A site that mixes aromatic rings with charged and amide side chains sets a binder two jobs: cover the greasy surface, and leave the polar groups with partners or with water. The target here, a SnoaL-like protein from Bacteroidota, poses that problem to a 67-residue minibinder. Every structure and binding verdict below comes from computation, not measurement.

Target sequence: MKAILFVLLLAGSTAYAQKDTPLPPVKPIKTQYMNTDKLTHPIVKKAIDALQAADRNTWFAQFTEDAELYDDGNKMNLRSFFDKAMGHERFTSIDKVENKGLDVYGHFHSDQWGDFKTYFKFKVNGSGKVERLDIGQANY

Starting binder: SNPAFFFFIGQPPKKMNIKQLTQAIKNLKKLIAEATDPKELEDLQQSLKMTEGVLAEKRAEKAKQNQ

In silico complex, binder last:
Amino acid sequence: MKAILFVLLLAGSTAYAQKDTPLPPVKPIKTQYMNTDKLTHPIVKKAIDALQAADRNTWFAQFTEDAELYDDGNKMNLRSFFDKAMGHERFTSIDKVENKGLDVYGHFHSDQWGDFKTYFKFKVNGSGKVERLDIGQANY
Amino acid sequence: SNPAFFFFIGQPPKKMNIKQLTQAIKNLKKLIAEATDPKELEDLQQSLKMTEGVLAEKRAEKAKQNQ
């Protein structure tokens, strides 16, 4: 299969001669808007609204540069995780919030993995930036 | 660190049951059929291979329980 991939890359190499070839857009977000009115913490709401819109810049702007991500308790790289997730994973409902709006529970969709009840638990520092995010499958 | 998420190859979440794994395989096959970027295709194919392996293991474990 390396030979097939090499041939495809050569065809794509002609396109690479364009210095500013726009990247194709991430997979289109469904036109149905998901209601986020249950989100009561302003930083959390801004972050999750950005996730729903596949707005990478606004999403990452909510985090400190060294923010930690844990997925089902496993430490992950926040940037590489959400660079791949944007446009492919999103909440389909916000079911409840807890812990002064920092803990979010809802139904969540991954194009690759399917649908889950999911938690997103944010830790916001004194400057209003997220320094840690814990995500994973939830039971409620 | 979890190597499944730092690779182009995604391992399925550990808590997925047989029904969820079966659906994930259907989703992966659809994404593979639609993929146009060679690197994305390679990553999806590896994810499919790993997910099929996990499903086979869970089915074998269930078959042992039903002996």

The binder has an N-terminal loop followed by two helices. In the loop, Phe5 rests on target Met76 and Phe81, Pro12 and Pro13 on target Trp113, and Met16 on target Phe116. Both helices meet target Gln112. Each candidate is made from and compared with the working design, meaning the best so far.

The first candidate swaps Gln11 to Pro and Lys15 to Phe, and what that does, basically, is boost predicted binding. In a shifted pose, loop residue Phe15 keeps the lysine's contact with target Gln137 and adds target Phe116, while position 11 still only grazes target Trp113. Ring-on-ring packing is a plausible reason, though neither swap is isolated. Both carry forward.

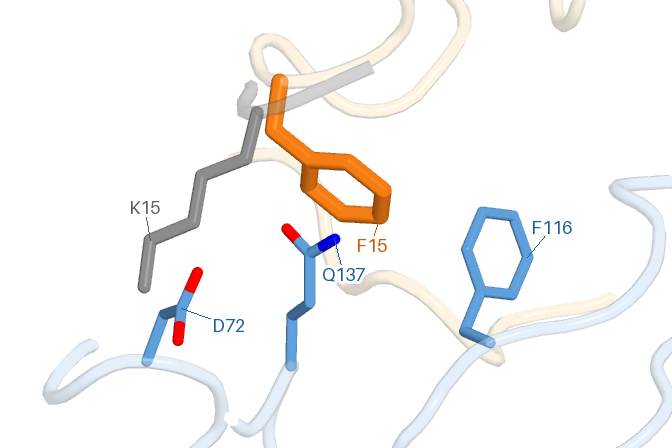
Lys15 to Phe beside target Phe116 and Gln137, with the old side chain gray, the new one orange and target residues blue. Throughout, dashed lines are the polar contacts of just the one model drawn; the discussion ignores those that don't recur across predictions.

Next the binder is changed by Phe6 to Tyr, Asn27 to Ser, Glu34 to Ile and Ser47 to Thr. What follows is a large predicted impairment. Loop residue Phe6 had brushed target Phe81 and Glu89, helical Asn27 and Ser47 had engaged target Gln112, and Glu34 had no lasting contact. No reliable pose emerges, so the damage can't be traced.

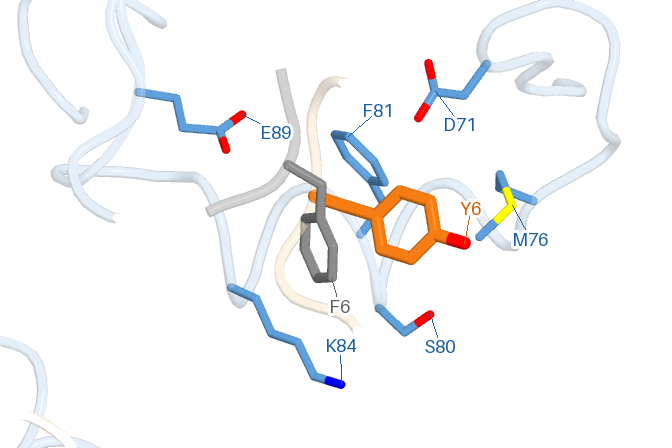
Phe6 to Tyr near target Phe81 and Glu89.

The variant with Pro3 to Ser and Phe7 to Leu shows essentially unchanged predicted binding. Both loop positions had touched only lightly. Now Ser3 hydrogen-bonds to target Asp71, while Leu7 lies against target His88 and Gln112 and makes a backbone hydrogen bond to target Glu89. The added contacts bring no evident benefit, and the working design stays.

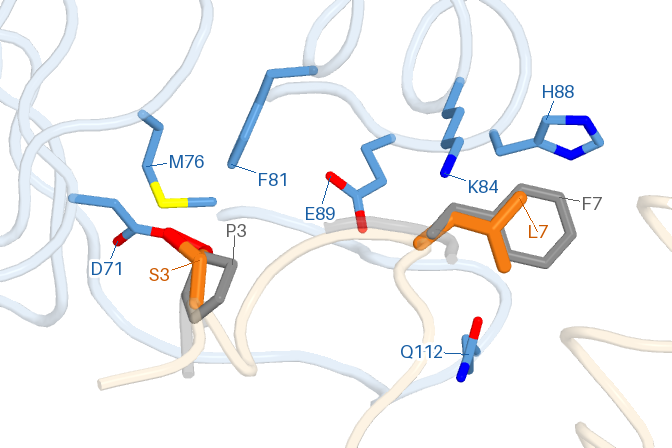
Phe7 to Leu and Pro3 to Ser, with target Asp71, His88, Glu89 and Gln112.

What swapping Phe8 to Met and Leu28 to Ile does is reduce predicted binding. Loop residue Phe8 had skimmed target Lys84 and Gln112, whereas Met8 settles among target Phe81, Phe82, Phe108 and Phe120. Position 28, in the first helix, stays on target Gln112. The pose moves, however, and Pro12 and Phe15 lose their packing, which may outweigh the new burial.

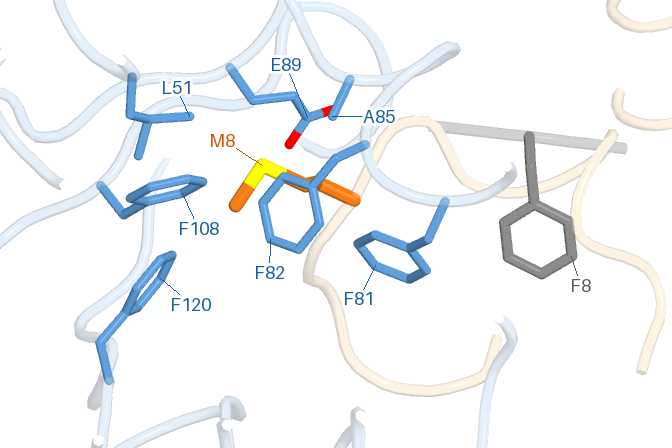
Phe8 to Met among target Phe81, Phe82, Phe108 and Phe120.

Change the binder by Pro3 to Ser alone, and predicted binding suffers. Pro3 had only grazed target Met76, and the variant can't be placed with confidence. Perhaps proline's stiffness helps organize the loop, and Leu7 offset its loss in the earlier pair.

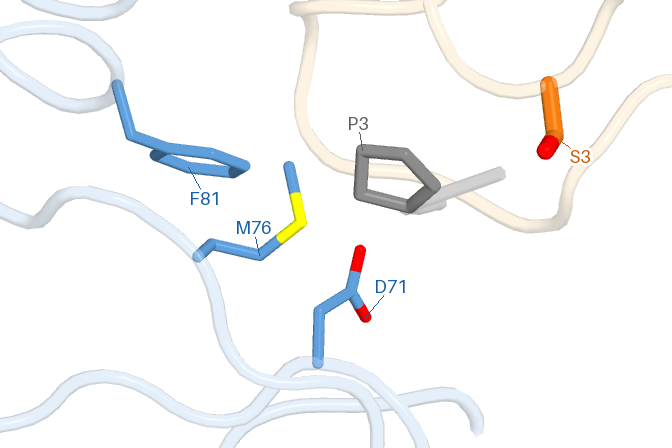
Pro3 to Ser near target Asp71, Met76 and Phe81.

The candidate with Ala4 to Val, Phe7 to Leu, Ala24 to Val and Leu28 to Ile shows better predicted binding. Leu7 nestles against target Lys84, Ala85, His88 and Glu89, where phenylalanine made little contact, while Val4 stays peripheral. In the first helix, positions 24 and 28 keep target Trp113 and Gln112 respectively, and Asn27 gains a hydrogen bond to the latter's backbone. A snugger fit seems likely, but the credit belongs to the set. All four carry forward.

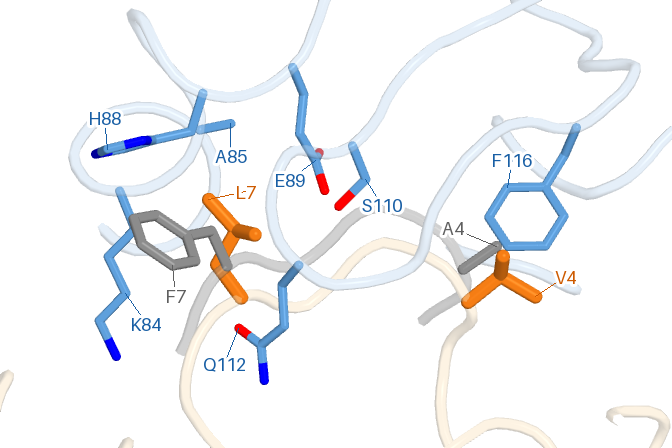
Phe7 to Leu and Ala4 to Val, with target Lys84, Ala85, His88 and Glu89.

What Phe8 to Met does by itself is sharply reduce predicted binding. By now Phe8 leans on target Lys84 and makes a backbone hydrogen bond to target Gln112. Met8 moves to target His88, Glu89 and Trp113, and the binder shifts: Phe6 loses its backbone bond to target Trp113, and Pro12 and Phe15 again lose packing. Both methionine candidates rearrange, suggesting the ring keeps the loop in register.

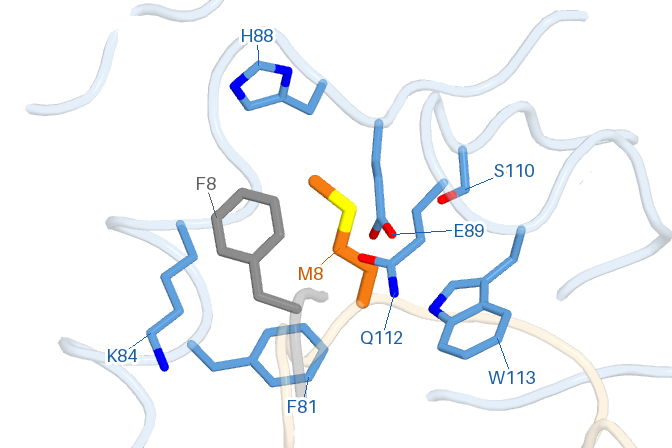
Phe8 to Met with target Lys84, His88, Glu89, Gln112 and Trp113.

The binder is then changed by Leu7 to Met and Glu40 to Asp, and a steep predicted loss follows. Met7 leaves leucine's patch for target Val7 and Phe81. Position 40, in the second helix, goes from brushing target His88 to resting on target Ala11. The displaced loop loses its backbone bonds to target Gln112 and Trp113, probably the main cost, though either swap could be responsible.

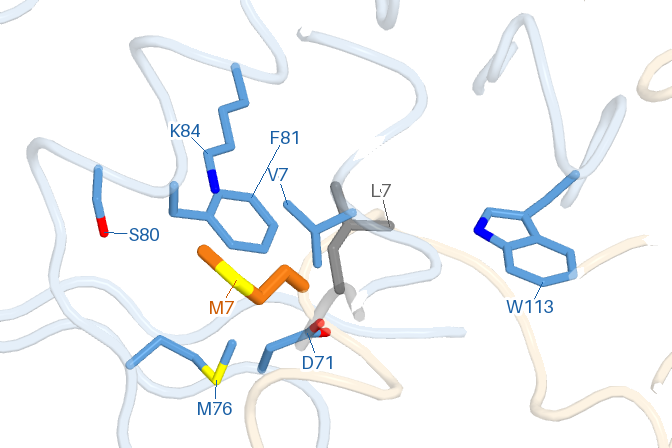
Leu7 to Met near target Val7, Phe81 and Lys84.

The variant with Val4 to Tyr and Phe15 to Arg shows far poorer predicted binding. Tyr4 finds no stable partner, and Arg15 gives up target Phe116 and hardly reaches target Gln137. The same backbone bonds vanish as the pose moves. This fits a preference for a hydrophobic ring over a long cation at position 15, but the tyrosine may contribute.

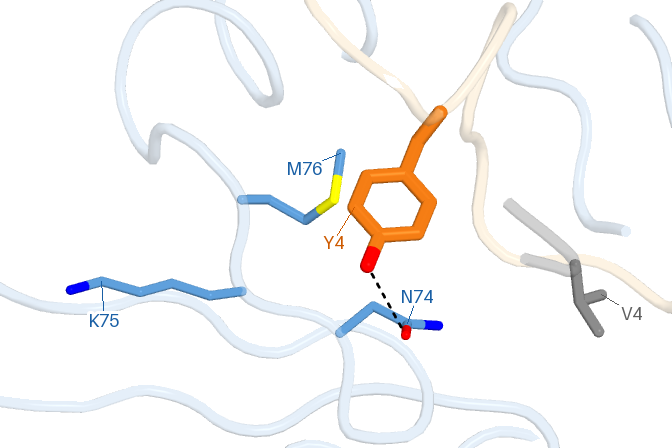
Val4 to Tyr near target Asn74, Lys75 and Met76.

What Val4 to Leu and Ile9 to Gly do together is raise predicted binding. Leu4 merely skims target Asp71 and Asn74. Ile9 had made only glancing contacts, whereas Gly9 forms a backbone hydrogen bond to target Gln112. Glycine allows backbone angles that branched isoleucine resists, which may help the loop turn here. Both swaps are kept.

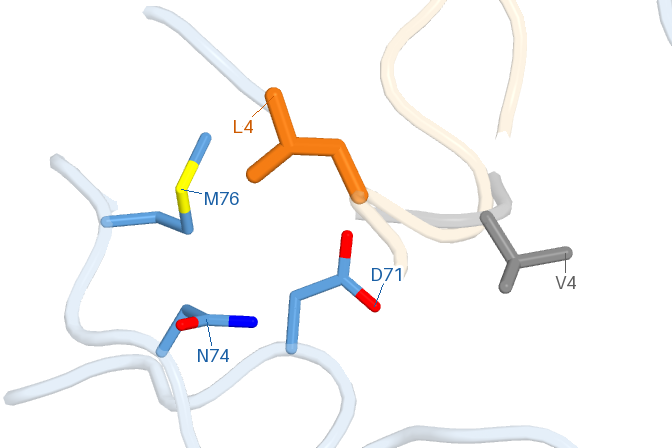
Val4 to Leu near target Asp71, Asn74 and Met76.

The binder is changed by Leu4 to Gly, and what follows is a predicted enhancement. The faint contact with target Asn74 goes, and that with target Asp71 remains. The contacts don't explain the gain, though leucine had little to offer these polar neighbors and a freer backbone might seat the loop better. Gly4 joins the working design.

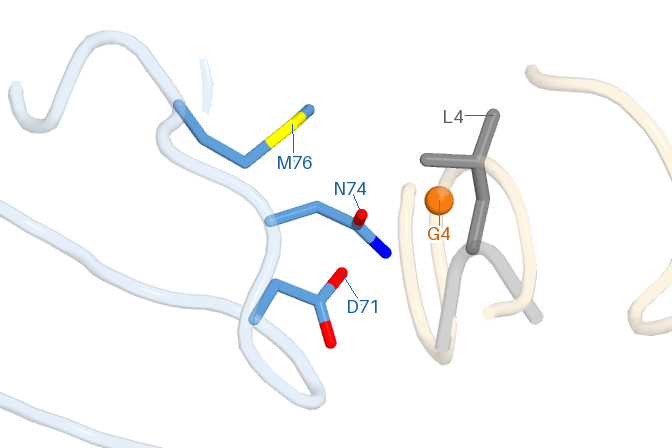
Leu4 to Gly beside target Asp71 and Asn74.

The candidate with Leu7 to Met, Phe8 to Tyr, Gly10 to Trp and Glu40 to Asp shows much poorer predicted binding. In the working design, Leu7 now sits on target Met76 and Phe81, and Phe8 on target Lys84, His88 and Gln112. Here the pose shifts: Met7 moves to target Glu89, Tyr8 has no consistent contact, and Gly9 loses its hydrogen bond. The shorter Asp40 also lacks glutamate's bond to target His88. Trp10 reaches target Phe116, apparently without making up for these losses.

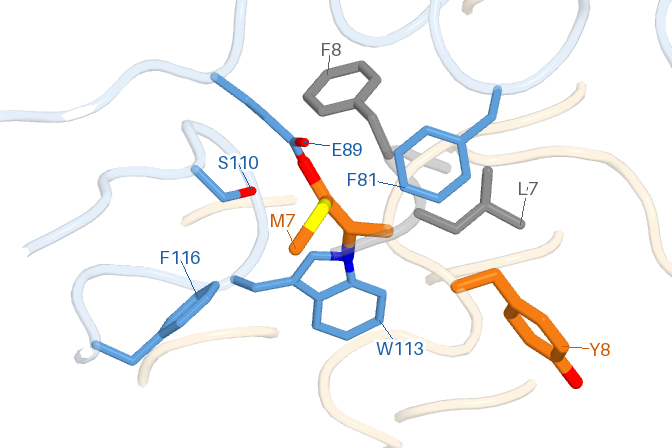
Leu7 to Met and Phe8 to Tyr, with target Phe81, Glu89 and Trp113.

What Ile28 to Tyr does, basically, is cut predicted binding severely. Isoleucine had fitted against target Gln112, and with tyrosine there is no dependable pose. Since leucine also fits there, the likely trouble is a ring too large for the space between helix and target.

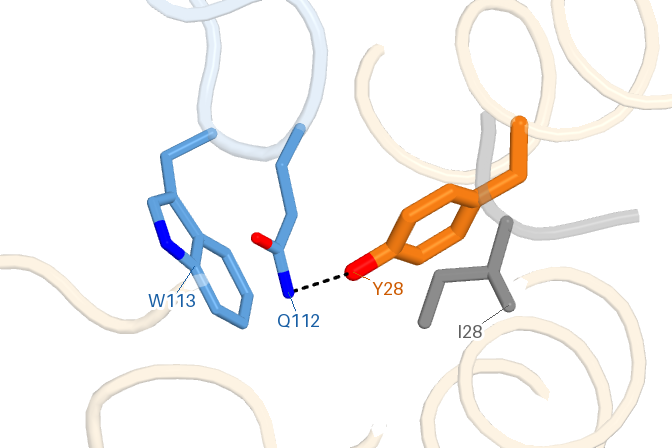
Ile28 to Tyr beside target Gln112 and Trp113.

Change Leu7 to Trp, and predicted binding is impaired. Trp7 keeps the contact with target Met76 and the backbone bond to target Trp113, but loses target Phe81. The broad indole presumably can't follow this surface as closely as leucine does.

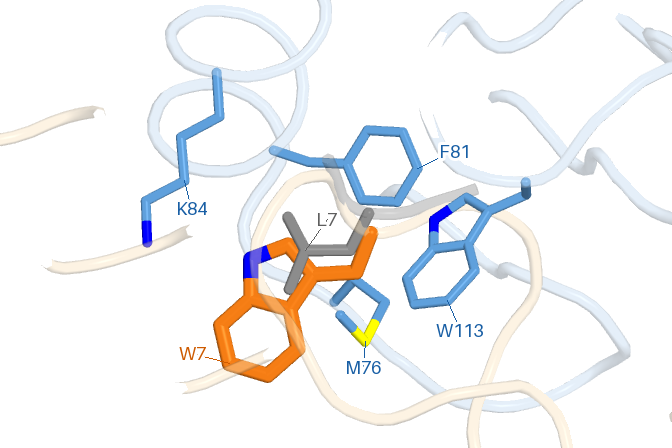
Leu7 to Trp with target Met76, Phe81 and Trp113.

The Leu7 to Glu variant shows far poorer predicted binding. There is no trustworthy pose to inspect, but leucine's place against target Met76 and Phe81 would be a costly spot to strip water from a carboxylate.

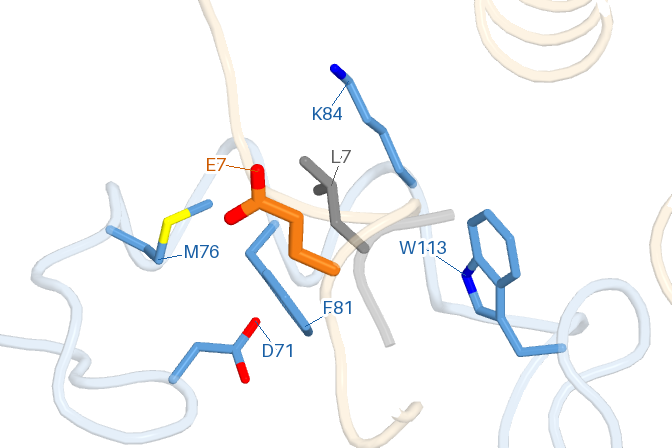
Leu7 to Glu near target Asp71, Met76 and Phe81.

What Phe5 to Gly and Phe8 to Trp do is greatly reduce predicted binding. Phe5 had lain against target Phe116, Gly136 and Gln137, with a backbone bond to target Asp71. Gly5 only brushes target Asp71 and Asp72. Trp8 retains phenylalanine's partners and adds target Asp111, so losing Phe5 is the likelier cause, although it isn't tested alone.

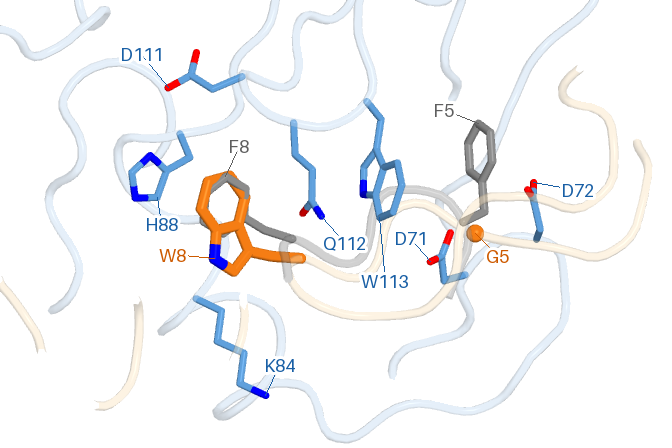
Phe8 to Trp and Phe5 to Gly, with target Asp71, Lys84, His88 and Asp111.

The best design overall is the one produced by Leu4 to Gly. It differs from the start by Gly4, Leu7, Gly9, Pro11, Phe15, Val24 and Ile28, and is predicted to bind far better, with a confidently modelled interface.

Final binder: SNPGFFLFGGPPPKFMNIKQLTQVIKNIKKLIAEATDPKELEDLQQSLKMTEGVLAEKRAEKAKQNQ

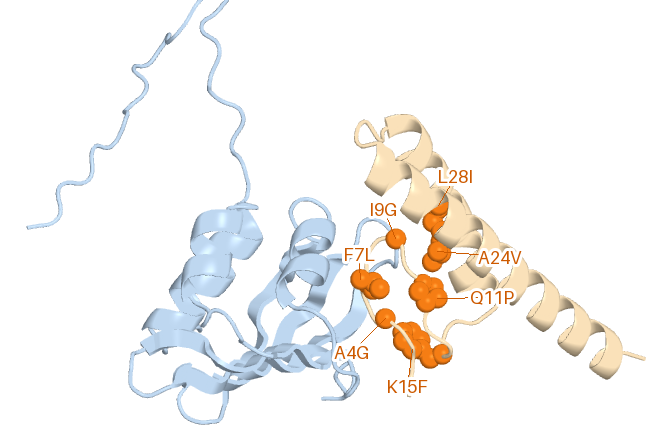
The final complex, with the target pale blue, the binder pale orange and side chains that differ from the start as orange spheres.

The predictions favor a binder whose loop lays hydrophobic side chains across the target. That means Phe5, Phe6 and Phe15 around target Phe116, Leu7 on target Met76 and Phe81, and Phe8 against target Lys84 and His88. Pro12, Pro13, Met16 and helical Val24 cover target Trp113. Glycines at 4 and 9 appear to suit the loop, which makes backbone hydrogen bonds to target Asp71, Gln112 and Trp113.

From the helices, the favored arrangement surrounds target Gln112 with aliphatic Ile28 and Leu31 and hydrogen-bonding Asn27 and Ser47, while acidic Glu40 and Asp43 pair with target His88 and Lys84 respectively.

Single swaps argue against binder Ser3, Trp7, Glu7, Met8 and Tyr28. Combined swaps caution, less directly, against removing the rings at 5 and 15 or pairing Met7 with Asp40. Above all, the predictions disfavor new contacts that pull the rest of the loop off its partners.